A binder for this site has to satisfy the backbone hydrogen bonds of an exposed β-strand while covering a helix that mixes hydrophobic and charged side chains. The target was a Phage-Barnase-EndoU-ColicinE5/D-RelE like nuclease 3 domain-containing protein, and the binder a 126-residue nanobody. All structures and binding changes here came from computational prediction, not laboratory measurement.

Target sequence: MLMRPKRIISHEFESIFNGNIILDYDIEQKLNNKHKVYKEDLLDVISDPYLIVMRATQKSPINTSRITSSGIVYEILCESESNRVMFVVGRLFKDGNLFIITAYWANNSLAAFYYQESEALRNE

Starting nanobody: QVQLVESGGGLVQAGGSLRLSCAASGRTFDILSMGWFRQAQGKEREFVATIRVSSGRTYYTNSVKGRFTISRDDATNTVYLQMNSLKPEDTAIYYCAAILEILNPEYFQRILKQYWGQGTQVTVSS

Modelled complex:
Amino acid sequence: MLMRPKRIISHEFESIFNGNIILDYDIEQKLNNKHKVYKEDLLDVISDPYLIVMRATQKSPINTSRITSSGIVYEILCESESNRVMFVVGRLFKDGNLFIITAYWANNSLAAFYYQESEALRNE
Amino acid sequence: QVQLVESGGGLVQAGGSLRLSCAASGRTFDILSMGWFRQAQGKEREFVATIRVSSGRTYYTNSVKGRFTISRDDATNTVYLQMNSLKPEDTAIYYCAAILEILNPEYFQRILKQYWGQGTQVTVSS
């Protein structure tokens, strides 16, 4: 049984996020080649009304455990057009811009977590 | 730059219908998606519906599924929101939104940038 600590802070993210996604060319190339995630897939961050957003934790942050004075790293789960769950890591700056660090298609365990946590939102 | 102009808002009785329009002008060939958000008095802006330009795929928030329909006219770069079976809780300012792809080559970046219209008031009386 997968036990997940409850640290969902989607409202905090939504209060800052302005809808702009910044995608550096080298990160885009890595996403395309390594993860088969394309810029159009990242639109799901904006269009999924049931985003599950968590702040990066000290326990398992990848390259992003440090919160800089200029931004906060979030872990985002969203459902895509292809009925797959996408995992996105991005740095949200105080101006509301989200800089993409990485993104990849969730495995079954992470996808199940998304549907479990988003169930209450889907019921209104 | 893109400009978004909403129209079609107004006052309607519960159970009635309205059709919102949003015309895009300017850099319209860079539009990746168009959609609608709404903001009720004293609340945060919330997602309502979106449509992807390339695929035509639509998304809706749960509270409007089956009642609202988003559609787009490619020739005029206009998106519509057909709102049926309106309820008092649908009362809000409705904002058109568009996401454009902006290349920023001096920083080696692609920006997916969201643009907003000025909003149109929808009021549903009981």

Numbering is sequential along each chain, not by an antibody scheme. Initially, CDR3 residues Phe108, Arg110 and Leu112 paired their backbones with target Tyr25, Leu23 and Ile21. Binder Ile99 rested on the target's helical Leu43 and Ile46, while CDR2 and the framework reached target Asp44, Ser47, Tyr50 and Glu81. Each design was built on and compared with the baseline, meaning the best sequence so far.

Q109Y reduced predicted binding. Binder Gln109 had hydrogen-bonded to target Asp24 and, through its backbone, to Tyr25. Tyrosine kept only the packing against target Ile22, suggesting that the ring was a poor replacement for an amide beside that carboxylate.

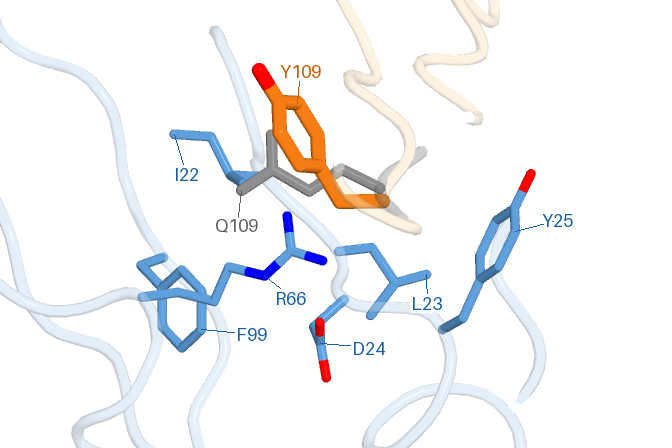
Q109Y, with the old side chain in gray, the new one in orange, and target residues including Ile22, Asp24 and Tyr25 in blue. In every panel, a dashed line is a polar contact in that particular model; the description keeps to bonds found in a majority of the models.

With R110P, predicted binding was greatly reduced. The model retained a backbone bond to target Leu23, but lost arginine's salt bridge to target Glu28 and its packing on Glu28 and Lys39. Proline also lacks an amide hydrogen and restricts the backbone, which probably suited a paired strand badly.

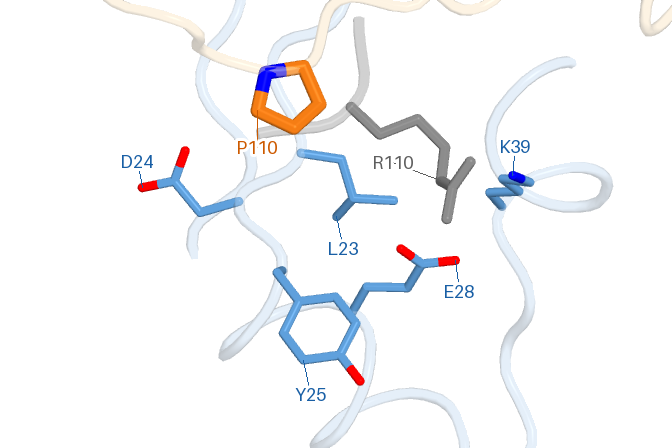
R110P beside target Leu23, Glu28 and Lys39.

Predicted binding was reduced by I99P+L103V. Binder Pro99 reached target Leu43 but no longer Ile46, whereas position 103 only grazed target Tyr25 with either residue. Poorer coverage of the helix was a plausible cause, though the substitutions were not separated.

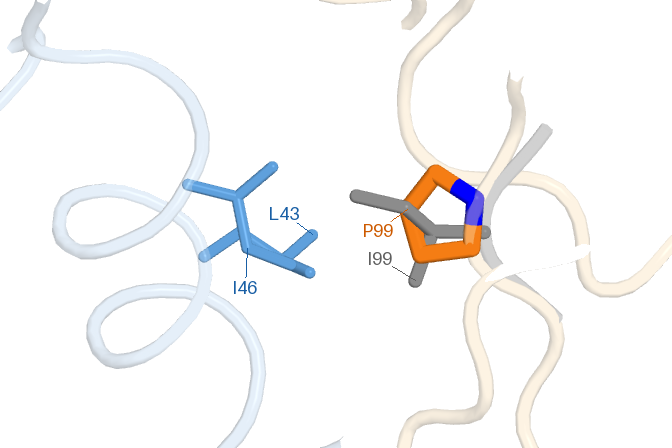
I99P beside target Leu43 and Ile46.

R110Y left predicted binding essentially unchanged and was not kept. Tyrosine gave up the salt bridge to target Glu28, but added packing on target Leu23 and Tyr25 and removed a positive charge near Lys39. These effects may have roughly cancelled.

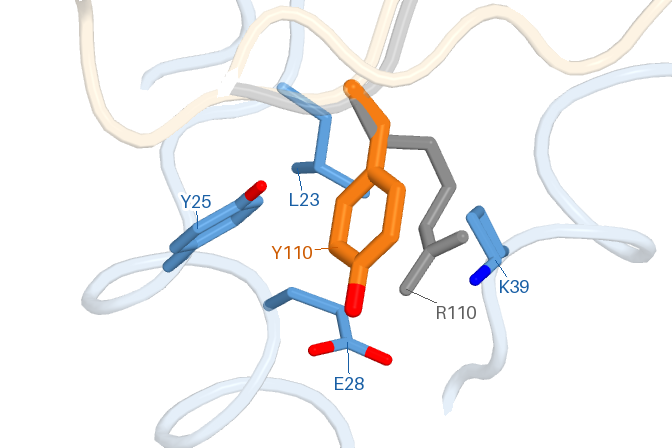
R110Y among target Leu23, Tyr25, Glu28 and Lys39.

L103I+L112I reduced predicted binding. Binder Ile112 still paired with and packed against target Ile21, and position 103 remained peripheral. Apart from a lost backbone bond between binder Gln109 and target Tyr25, the contacts offered little explanation.

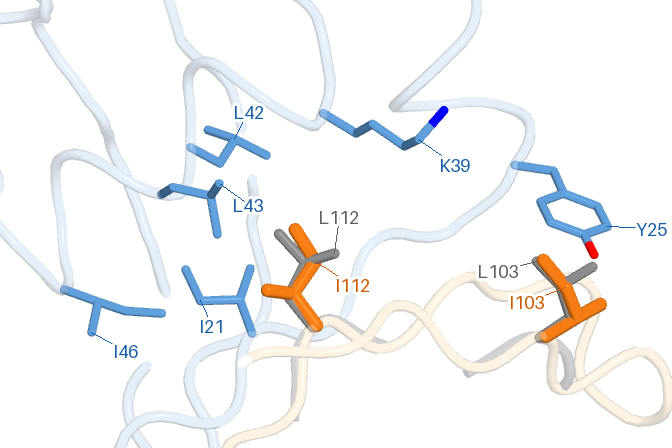
L103I+L112I with target residues including Ile21, Tyr25 and Leu43.

Q114L improved predicted binding and became the baseline. Like glutamine, leucine lay against target Gly19 and bonded to target Asn20 through its backbone. The unaltered contacts did not explain the gain, although a nonpolar side chain may have been cheaper to shield from water than an amide.

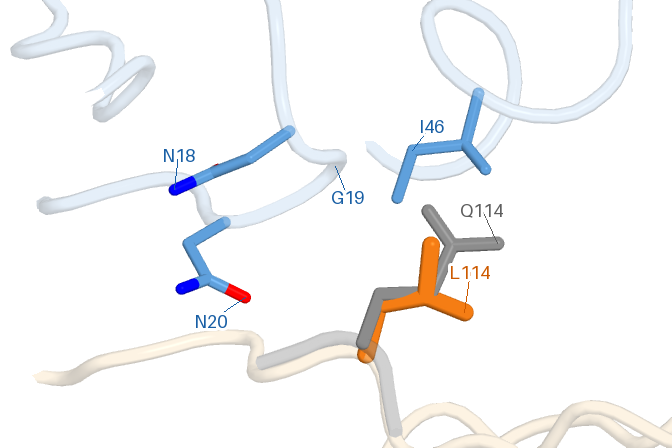
Q114L near target Asn18, Gly19, Asn20 and Ile46.

On this new baseline, R110Y left predicted binding about the same, so Arg110 stayed. The tyrosine now hydrogen-bonded to target Glu28 as well as packing on Leu23 and Tyr25. Evidently a neutral residue could stand in for the salt-bridging arginine.

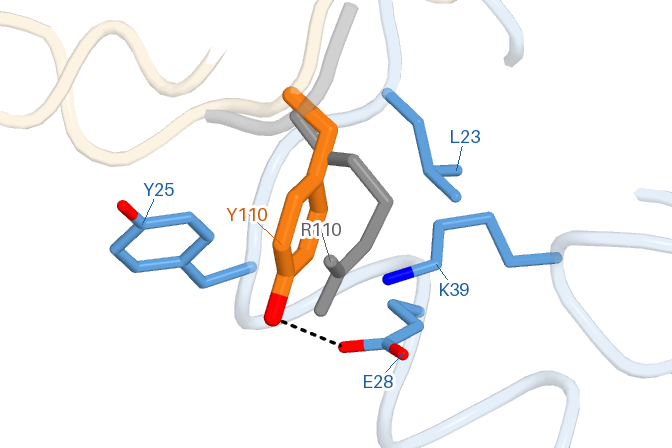
R110Y with target Leu23, Tyr25, Glu28 and Lys39.

For Y59F+Q109H, predicted binding was reduced. Removing the hydroxyl at binder position 59 removed a hydrogen bond to the backbone of target Glu79. Binder His109 gained a backbone bond to target Tyr25 but, like tyrosine earlier, lacked the bond to Asp24. Either polar loss could have mattered.

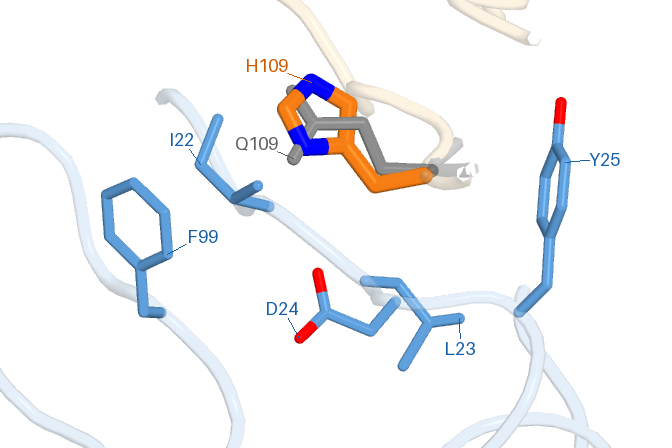
Q109H near target Ile22, Asp24 and Tyr25.

S55A+K113L+L114I also reduced predicted binding. Binder position 55 lost a marginal contact with target Glu81, Leu113 settled against target Asn20, and Ile114 kept leucine's contacts. Elsewhere, binder Arg52 came off target Leu43, but no clear cause emerged.

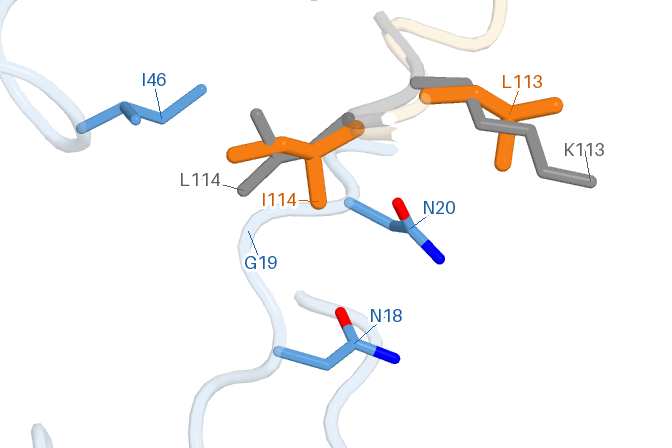
K113L+L114I near target Gly19 and Asn20.

With F108R+R110I, predicted binding improved, and both substitutions were carried forward. Binder Arg108 preserved the backbone pairing and packing with target Tyr25 and added a salt bridge to target Asp26. Binder Ile110 gave up the bridge to target Glu28, but packed on Tyr25 and Glu28 without placing a like charge beside Lys39. Moving the positive charge along the strand may have suited the target better, though neither substitution was tested alone.

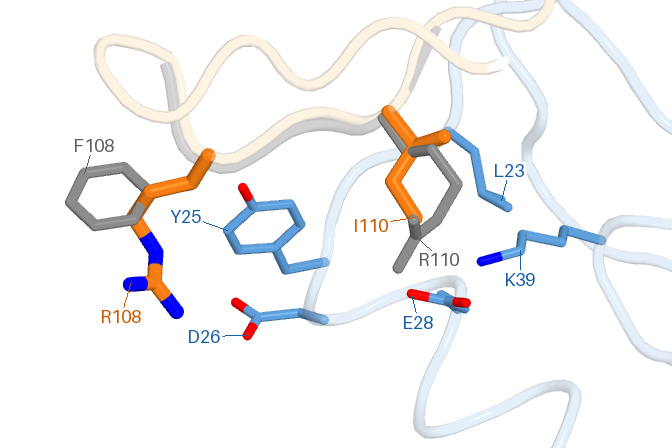
F108R+R110I with target Tyr25, Asp26, Glu28 and Lys39.

Predicted binding was effectively unchanged by P105R+I110L, and the baseline stood. Binder Arg105 found no stable partner where proline had brushed target Tyr25. Binder Leu110 kept the strand pairing while shifting its packing from target Tyr25 and Glu28 to Leu23 and Lys39, apparently a comparable arrangement.

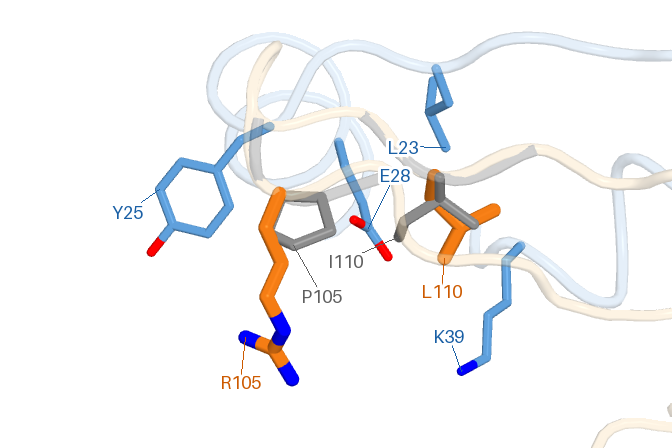
P105R+I110L with target Leu23, Tyr25, Glu28 and Lys39.

R108L+L112A sharply reduced predicted binding. The complex could not be modelled reliably, so its new contacts were unknown. The substitutions removed both the charge that had paired with target Asp26 and the leucine that had covered target Ile21 and Leu43, and either might have contributed.

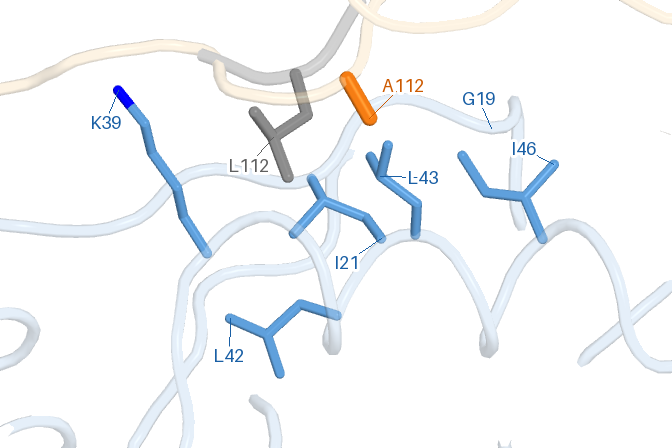
L112A among target residues including Ile21, Leu42 and Leu43.

R57Y+I99V+N104D improved predicted binding, and all three entered the baseline. Binder Tyr57 packed on target Glu81 without arginine's salt bridge, the smaller Val99 still reached target Leu43 and Ile46, and Asp104 remained at the fringe of target Tyr25. In the framework, Asn62 gained hydrogen bonds to target Tyr50 and Arg122. The nanobody may have seated better overall, but no single substitution could be credited.

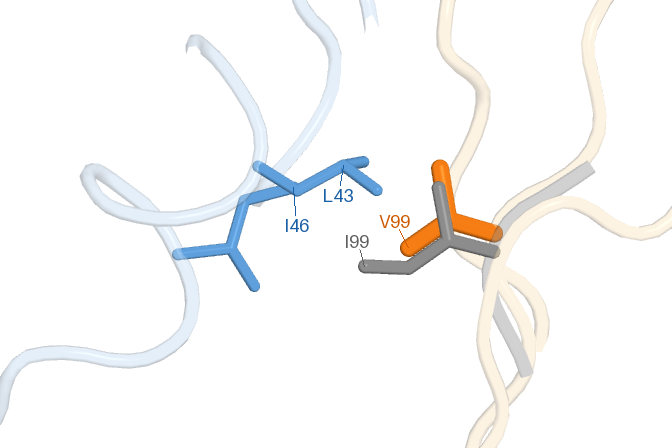
I99V facing target Leu43 and Ile46.

After V99M, predicted binding was greatly reduced. Methionine still touched target Leu43 and Ile46, yet binder Tyr59 and Thr61 lost their hydrogen bonds to target Glu79 and Tyr50, even as binder Asn62 gained one to Tyr50. The longer side chain may have shifted the nanobody against the helix, disturbing contacts farther away.

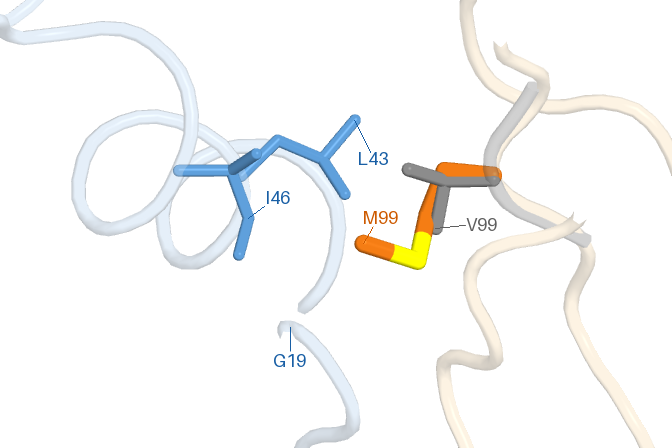
V99M near target Gly19, Leu43 and Ile46.

L32Y+S54Q+V99G strongly reduced predicted binding. Binder Tyr32 made fuller contact than leucine, covering target Lys39, Glu40 and Leu43, and position 54 remained unengaged. However, binder Gly99 lost target Ile46 and scarcely reached Leu43, while CDR2 lost interactions with target Asp44, Glu79 and Glu81. A gap over the hydrophobic patch and displacement by the new ring were both possible causes.

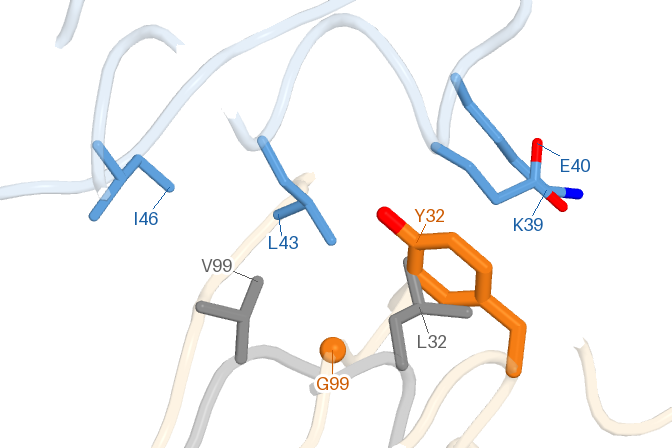
L32Y+V99G with target Lys39, Glu40, Leu43 and Ile46.

Predicted binding was greatly reduced with V99R+R108P+K113Y, and no trustworthy placement was found. In the baseline geometry, binder Arg99 would have brought a charge against target Leu43 and Ile46, and binder Pro108 might have strained the pairing with target Tyr25. Binder Lys113 had made little contact, so its replacement was harder to judge.

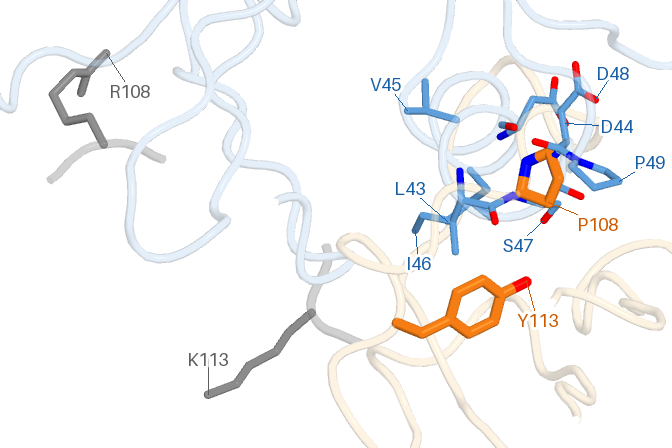
R108P+K113Y, with the variant laid onto the earlier design's pose and target residues Leu43 through Pro49 drawn.

R52F+S54G+I110L reduced predicted binding by a large margin. Binder Phe52 packed on target Glu40 and Leu43 but could not reproduce arginine's salt bridge to Asp44 or its bond to the Glu40 backbone. Binder Tyr59 and Thr61 lost hydrogen bonds too. Since position 54 had no steady partner, and Leu110 repacked as it had in an earlier neutral design, R52F was the likeliest cause.

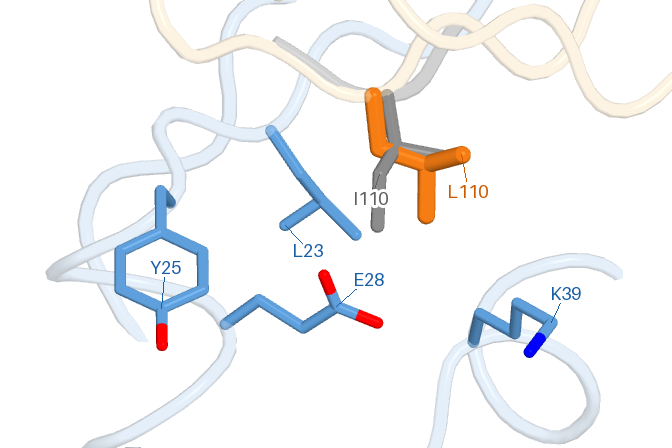
I110L beside target Leu23, Tyr25, Glu28 and Lys39.

The best design overall carried R57Y+I99V+N104D+F108R+R110I+Q114L. Its predicted binding was greatly improved over the start, and its interface was modelled with confidence.

Final nanobody: QVQLVESGGGLVQAGGSLRLSCAASGRTFDILSMGWFRQAQGKEREFVATIRVSSGYTYYTNSVKGRFTISRDDATNTVYLQMNSLKPEDTAIYYCAAVLEILDPEYRQIILKLYWGQGTQVTVSS

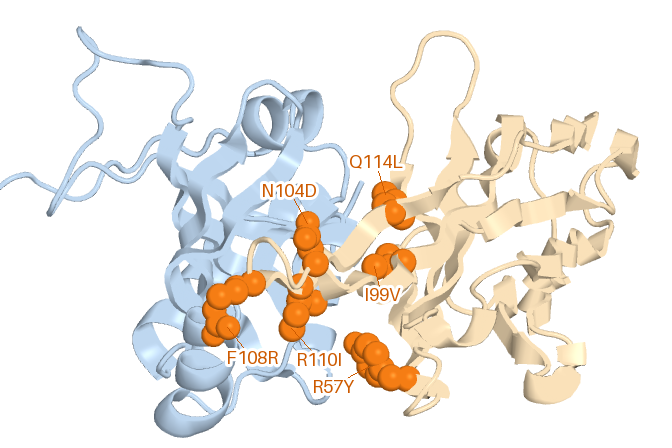
The whole final complex, with the target pale blue, the binder pale orange and side chains that differ from the start as orange spheres.

For this target, the predictions favored a CDR3 strand whose positions 108, 110 and 112 paired with target Tyr25, Leu23 and Ile21. Along that strand, they favored glutamine at 109 for its bond to target Asp24, leucines at 112 and 114, and arginine at 108 combined with isoleucine at 110. The Arg108 salt bridge did not persist in the final model, so it should not be assumed essential. Position 110 accepted several sizeable side chains, but designs with proline in this strand fared badly.

Over the helix, the predictions favored a compact, branched hydrophobic residue at binder position 99, valine or isoleucine, touching both target Leu43 and Ile46. Methionine was disfavored there, as were combinations containing proline, glycine or arginine. Around that patch, the best model placed binder Phe47 on target Ser47 and Pro49, and binder Tyr57 on target Glu81. The predictions also favored keeping the polar partners rather than trading them for more packing: binder Arg52 with target Asp44, binder Glu101 with target Lys39, binder Tyr59 with target Glu79, and framework Thr61 and Asn62 with target Tyr50.